The starting design is an 80-residue minibinder set against a DNA breaking-rejoining protein from Enterobacteriaceae, or possibly one domain of it.

Target: MTKEQMTKRLQELAVILGREADISGSKADLEQRLAEWEEEAAGFDGEETGKEEVGNDASGDGMHSEQGLARVRMLKTAHMPACDAVTGKMLMFARASSVVLVNEAAVPALLADGLAEKIRE

Starting binder: SLLRRIRLLIQKRILKRLIDREAEKIARKNKGDPDFSLNWPPFDGGEEMPVMVMPEERYGKRSTRLMMRYMEVREELRRQ

The binder's first helix lies along an acidic target helix carrying Glu36, Glu39 and Glu40. Its second strand pairs with the target backbone at His79, and its second helix covers target Pro81, Met90, Met92 and Phe93. Between the strands, a loop reaches target Asn103, Ala105 and Ala106.

Every structure and change in binding here is computed, not measured. Each variant adds mutations to the incumbent, the best binder so far, and is compared with it.

## Variant 1: E56F + R65K

Q: Binder Glu56 and Arg65 form salt bridges with target Arg95 and Glu36, respectively. Would E56F + R65K be expected to raise or lower binding?

A: Lower it, most likely, and no reliable pose emerges. Phenylalanine cannot form a salt bridge, and lysine has less reach than arginine, so either could be responsible. The starting design stays.

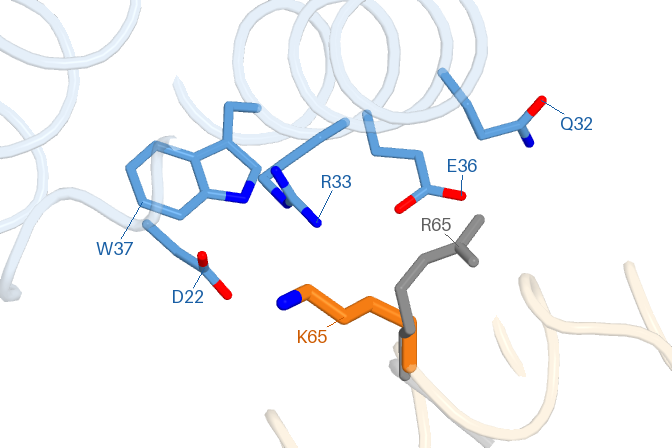
R65K laid onto the earlier pose near target Gln32, Glu36 and Trp37, with the old side chain gray, the new one orange and target residues blue. The close-ups each come from a single predicted structure, whose polar contacts are dashed; a bond that most other predictions lack is treated as absent in the text.

## Variant 2: L9Q + R13L

Q: In the first helix, Leu9 has no steady partner, while Arg13 pairs with target Glu47. Would you expect L9Q + R13L to destabilise the complex?

A: No, predicted stability stays about the same. Neither new residue holds a contact, and binder Arg17 also loses Glu47, which suggests these salt bridges contribute little. The incumbent is kept.

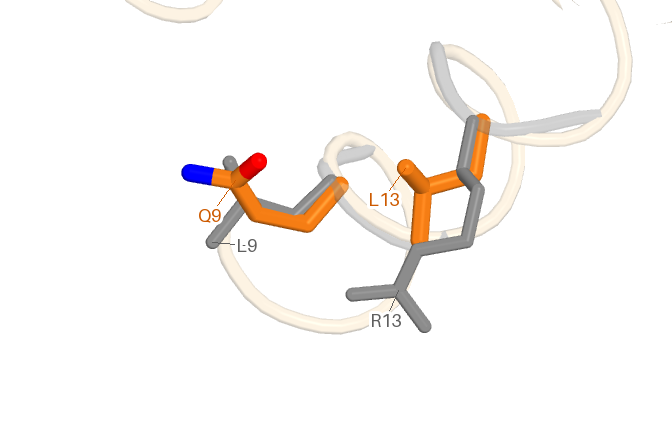
R13L and L9Q, with the old binder laid onto the new pose and no target residue close enough to draw.

## Variant 3: R4F + P42I

Q: Arg4 grazes target Gly18, and loop residue Pro42 rests on target Ala105. What would you expect from R4F + P42I?

A: Expect weaker binding, so the pair is dropped. Phe4 finds no partner, and Ile42 only skims the target. Its neighbours gain contacts, but binder Met67 leaves target Pro81. Proline's rigid ring may help shape this loop.

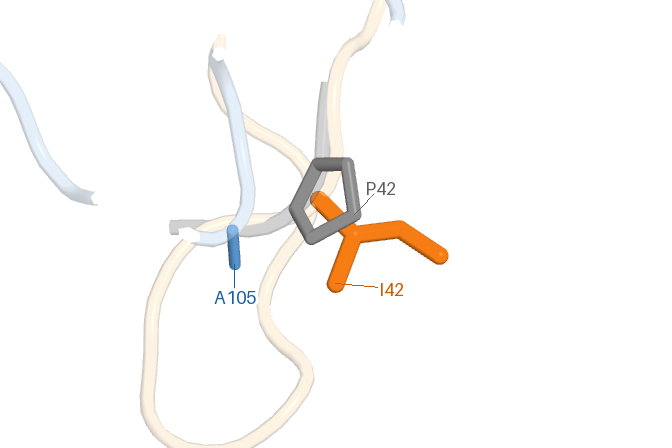
P42I beside target Ala105.

## Variant 4: M52Y + R78Y

Q: Met52, in the second strand, lies against target His79 and hydrogen-bonds to it backbone to backbone. Arg78 brushes target Gly60 and Gly62. Should M52Y + R78Y raise or lower binding?

A: Lower it sharply, the prediction says, with no dependable placement on the target. A stiff ring replacing flexible methionine may disturb the strand pairing, though Tyr78 could contribute. Neither is kept.

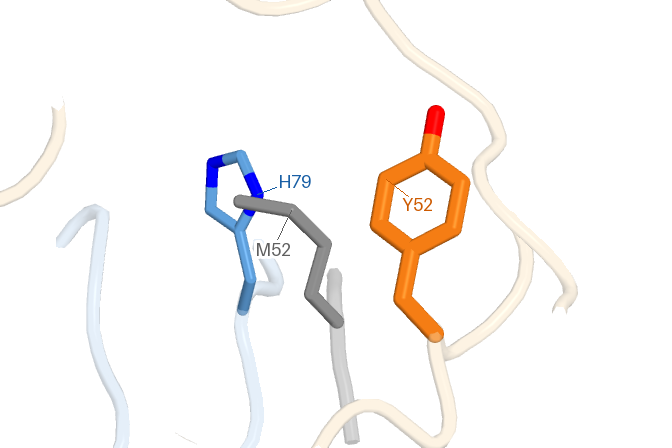
M52Y beside target His79.

## Variant 5: R13N + L15R

Q: Arg13 pairs with target Glu47, and Leu15 leans on target Glu40. Would R13N + L15R destabilise the complex?

A: Yes, severely in the prediction, which leaves the pose unresolved. Losing Arg13 was tolerated earlier, so suspicion falls on a charge at position 15, or on asparagine's poor fit in helices. The incumbent stands.

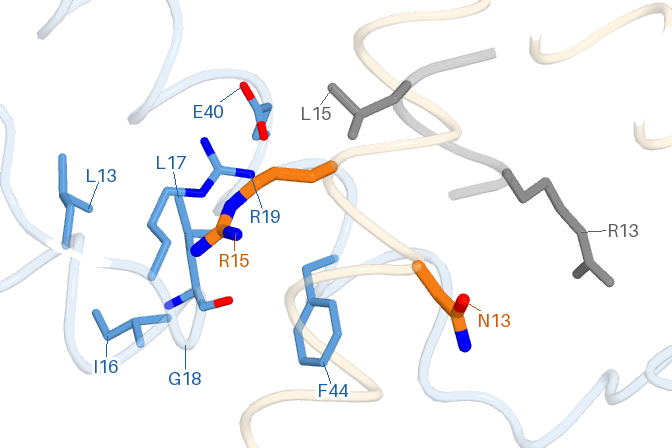
R13N and L15R laid onto the earlier pose, among target Ile16, Arg19, Glu40 and Phe44.

## Variant 6: R5Y + R13L + R65Y

Q: Binder Arg5, Arg13 and Arg65 bridge to target Asp57, Glu47 and Glu36, respectively. What would R5Y + R13L + R65Y do?

A: Expect much weaker binding, with no convincing pose; the variant is discarded. Three positive charges leave an acidic interface at once. Since R13L was tolerated before, the tyrosines or the cumulative loss of charge seem likelier causes.

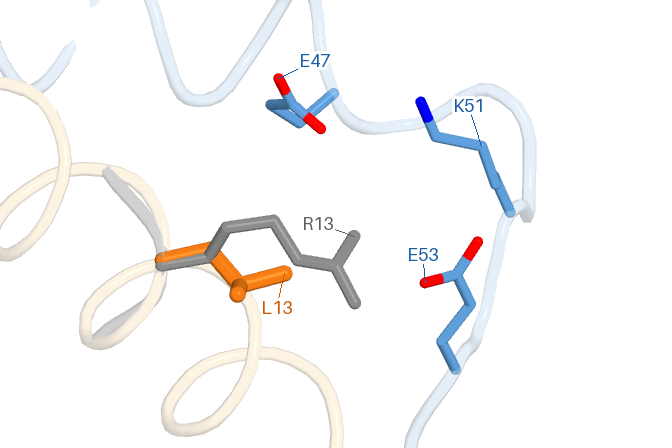
R13L laid onto the earlier pose near target Glu47, Lys51 and Glu53.

## Variant 7: R13V + R21E + N39H

Q: Arg13 and Arg21 pair with target Glu47 and Glu39, while Asn39, in the first strand, hydrogen-bonds to target Asp113. Would R13V + R21E + N39H raise or lower predicted binding?

A: Raise it, most likely, and this becomes the incumbent. Val13 and Glu21 have no steady partners. His39 keeps the hydrogen bond and also lays its ring against target Asp113 and Leu115. The pose shifts, trading first-helix contacts at target Gly43 and Phe44 for Val15 and Ile16. Either the added packing or the repositioning could explain the gain.

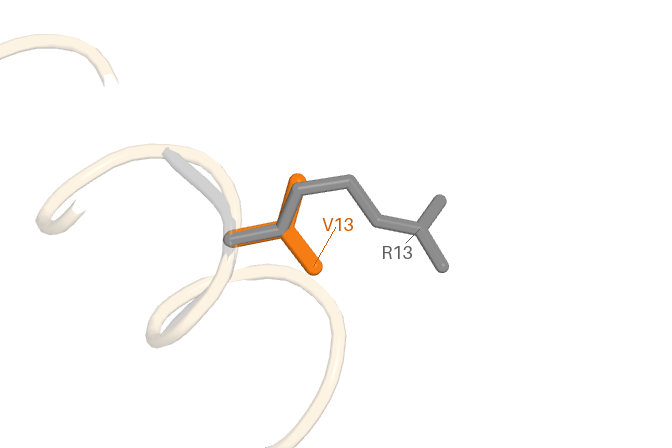
R13V, with the old binder laid onto the new pose and no target residue near enough to show.

## Variant 8: M54R + M68A + R74Y

Q: Loop residue Met54 grazes target Thr77. In the second helix, Met68 contacts target Gly55 and Met92, and Arg74 brushes target Asn103. Would M54R + M68A + R74Y destabilise the complex?

A: Yes, the predicted loss is large and the pose uncertain. Alanine gives up hydrophobic bulk, and Arg54 could place a like charge near target Arg95, but the effects cannot be separated. None carries forward.

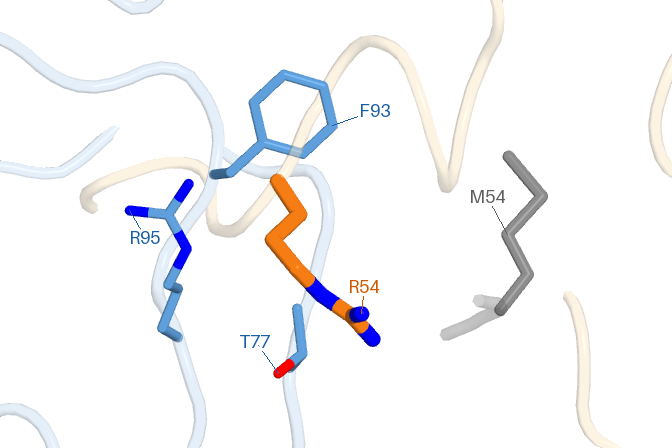
M54R laid onto the earlier pose near target Thr77, Phe93 and Arg95.

## Variant 9: H39N + Y59A

Q: His39 engages target Asp113 and Leu115, while Tyr59, in the second helix, touches target His79 and Phe93. What would you expect from H39N + Y59A?

A: Expect roughly unchanged binding, so the incumbent remains. Asn39 makes only glancing contact, and Ala59 retains just Phe93. Apparently neither ring is essential in this pose, which cautions against crediting His39 alone for the earlier gain.

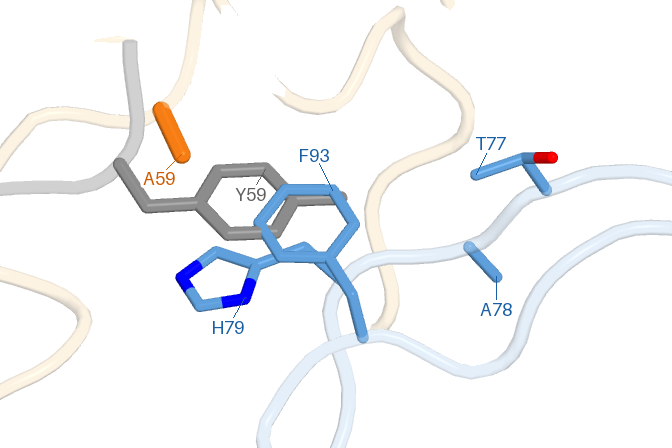
Y59A beside target Thr77, Ala78, His79 and Phe93.

## Variant 10: I10R + L18R

Q: In the first helix, Ile10 now lacks a steady partner and Leu18 touches target Ile16. Would I10R + L18R be expected to raise or lower binding?

A: Raise it, most likely, giving a new incumbent. The pose shifts and Arg10 meets target Gly43. Arg18 forms salt bridges with target Glu39 and Glu40 and hydrogen-bonds to the backbone of Glu36, which binder Arg62 also pairs with. Long, positive side chains plausibly suit this acidic helix better than hydrophobic ones.

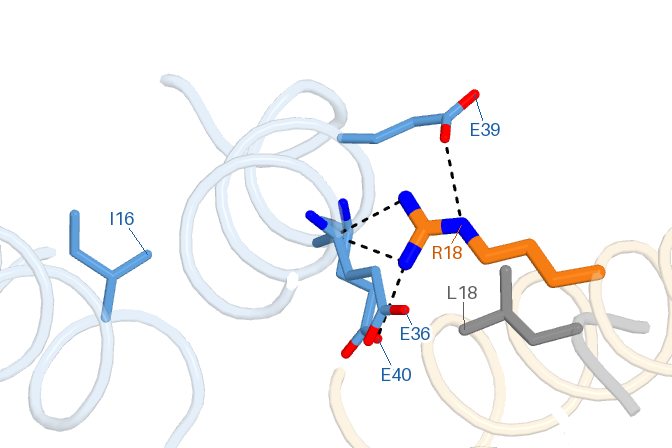
L18R among target Ile16, Glu36, Glu39 and Glu40.

## Variant 11: Y59W + L66F

Q: Tyr59 now contacts target Ala78, His79 and Phe93 and hydrogen-bonds to the His79 backbone. Leu66 has no steady partner. Would Y59W + L66F destabilise the complex?

A: Yes, greatly, by prediction, and both are dropped. Trp59 keeps only Phe93, while Phe66 reaches target Ile16. The binder moves, breaking Arg18's bridge to target Glu39 and its loop contacts with Ala105 and Ala106. Added bulk may be pushing it out of position.

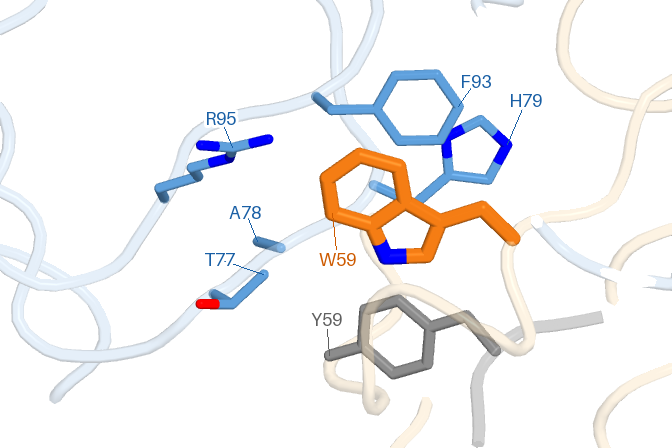
Y59W near target Ala78, His79, Phe93 and Arg95.

## Variant 12: R7Y + F43L + R62W

Q: Arg7 skims target Phe44, Glu47 and Thr49, loop residue Phe43 rests on target Asn103, and Arg62 pairs with target Glu36. What would R7Y + F43L + R62W do?

A: Expect much weaker binding; the incumbent holds. In a shifted pose, Tyr7 meets target Val15, Leu43 keeps Asn103, and Trp62 turns to His79. The salt bridges from binder positions 62 to Glu36 and 18 to Glu39 disappear, probably loosening the hold on the acidic helix.

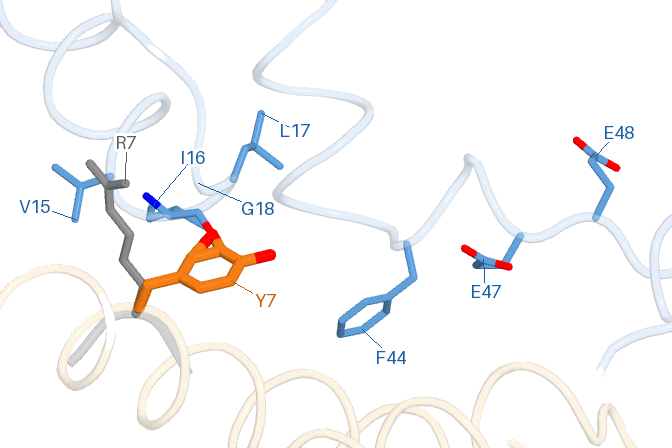
R7Y near target Val15, Phe44, Glu47 and Glu48.

## Variant 13: R18L + Y59A

Q: Arg18 engages target Glu36, Glu39 and Glu40, and Tyr59 contacts target Ala78, His79 and Phe93. Should R18L + Y59A raise or lower binding?

A: Lower it, the prediction says, so neither is kept. Leu18 returns to target Ile16, Ala59 retains only Phe93, and the binder's loop loses contacts as the pose moves. Y59A was tolerated earlier, which points toward the loss of Arg18, although Tyr59 had fewer contacts to lose then.

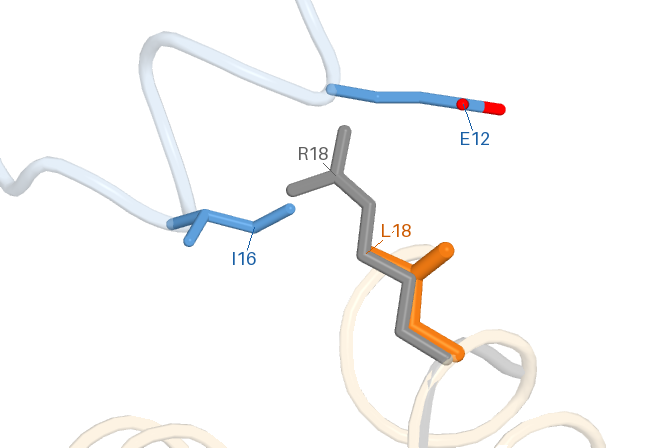
R18L near target Glu12 and Ile16, with the old binder laid onto the new pose.

## Variant 14: L3K + P50T + M67E

Q: Leu3 grazes target Glu47, and Pro50 brushes target His79. Met67, in the second helix, lies across target His79 and Pro81. Would L3K + P50T + M67E destabilise the complex?

A: Yes, a large loss is predicted, and the binder finds no reliable pose. Burying glutamate against a largely nonpolar patch is a plausible cause, as is losing proline's stiffness just before the strand. The variant is set aside.

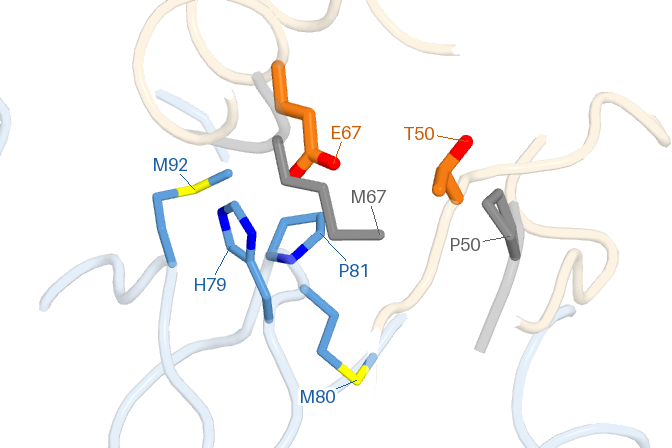
M67E and P50T near target His79, Met80, Pro81 and Met92.

## Variant 15: E56D + E75K

Q: Loop residue Glu56 touches target Phe93 and pairs with Arg95. Glu75, late in the second helix, has no steady partner. What would you expect from E56D + E75K?

A: Expect stronger binding, probably, and this becomes the incumbent. Lys75 forms a salt bridge with target Asp61. The shorter Asp56 loses contact, but the pose shifts so that binder Glu57 takes over Arg95 and joins Met54 against target Phe93, which Tyr59 leaves. The likely benefit is adding a charge pair while preserving another.

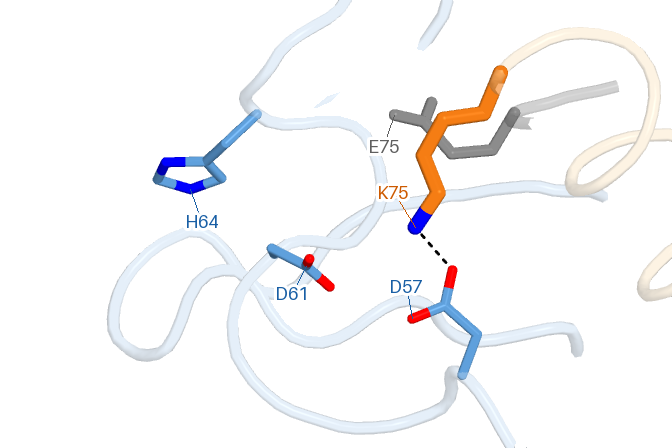
E75K near target Asp57, Asp61 and His64.

## Variant 16: H39Y + M67V + E72K

Q: His39 hydrogen-bonds to target Asp113 and touches Leu115, Met67 spans target His79, Pro81 and Met92, and Glu72 has no steady partner. Would H39Y + M67V + E72K raise or lower predicted binding?

A: Lower it, and by a lot, so the incumbent stays. Tyr39 keeps its packing without the hydrogen bond, Lys72 finds no partner, and Val67 reaches only Met92. The pose shifts and binder Met49 also leaves target Pro81. Valine is probably too short here, though the mutations are not tested separately.

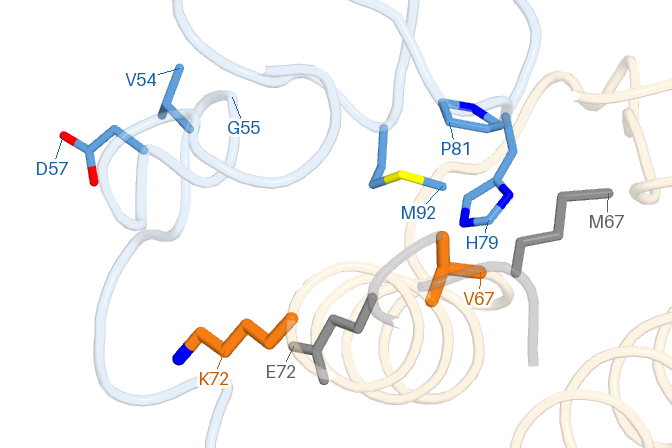
M67V and E72K near target Asp57, His79, Pro81 and Met92.

## What the predictions favor

The best design is variant 15, carrying I10R + R13V + L18R + R21E + N39H + E56D + E75K. Its modelled interface is confident, and it is predicted to bind far better than the start.

Final binder: SLLRRIRLLRQKVILKRRIDEEAEKIARKNKGDPDFSLHWPPFDGGEEMPVMVMPDERYGKRSTRLMMRYMEVRKELRRQ

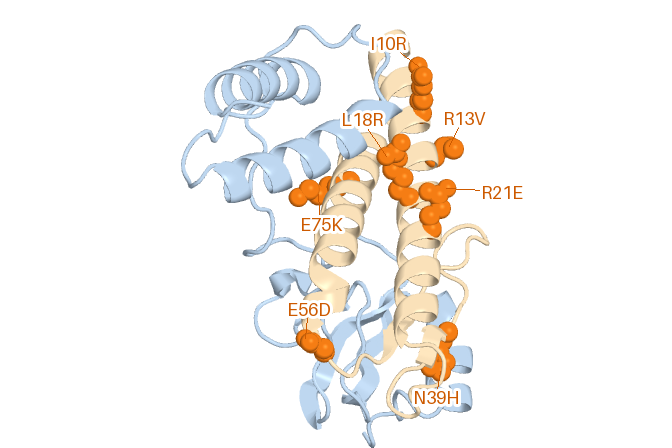
The final complex, with the target pale blue, the binder pale orange and side chains that differ from the start as orange spheres.

The predictions favor a hydrophobic centre with a paired strand. Binder Met52 bonds to the backbone of target His79, while long, flexible methionines at 49, 54, 67, 68 and 71 cover target His79, Pro81, Met90, Met92 and Phe93. Binder Pro41, Pro42 and Phe43 fit the patch around target Asn103, Ala105 and Ala106, and His39 supplies a hydrogen bond to Asp113.

Around that centre, they favor matched charges: binder Arg18 with target Glu39, Arg65 with Glu36, Arg7 with Glu48, Lys75 with Asp61, and Glu57 with Arg95. Binder Arg13's salt bridge appears dispensable.

The changes to avoid are shortening or charging the central methionines, adding bulky rings at positions 52 and 59, replacing Pro42, and swapping the arginines facing target Glu36 and Glu39 for uncharged residues. Because every variant combines mutations, each of these position-level lessons remains an inference.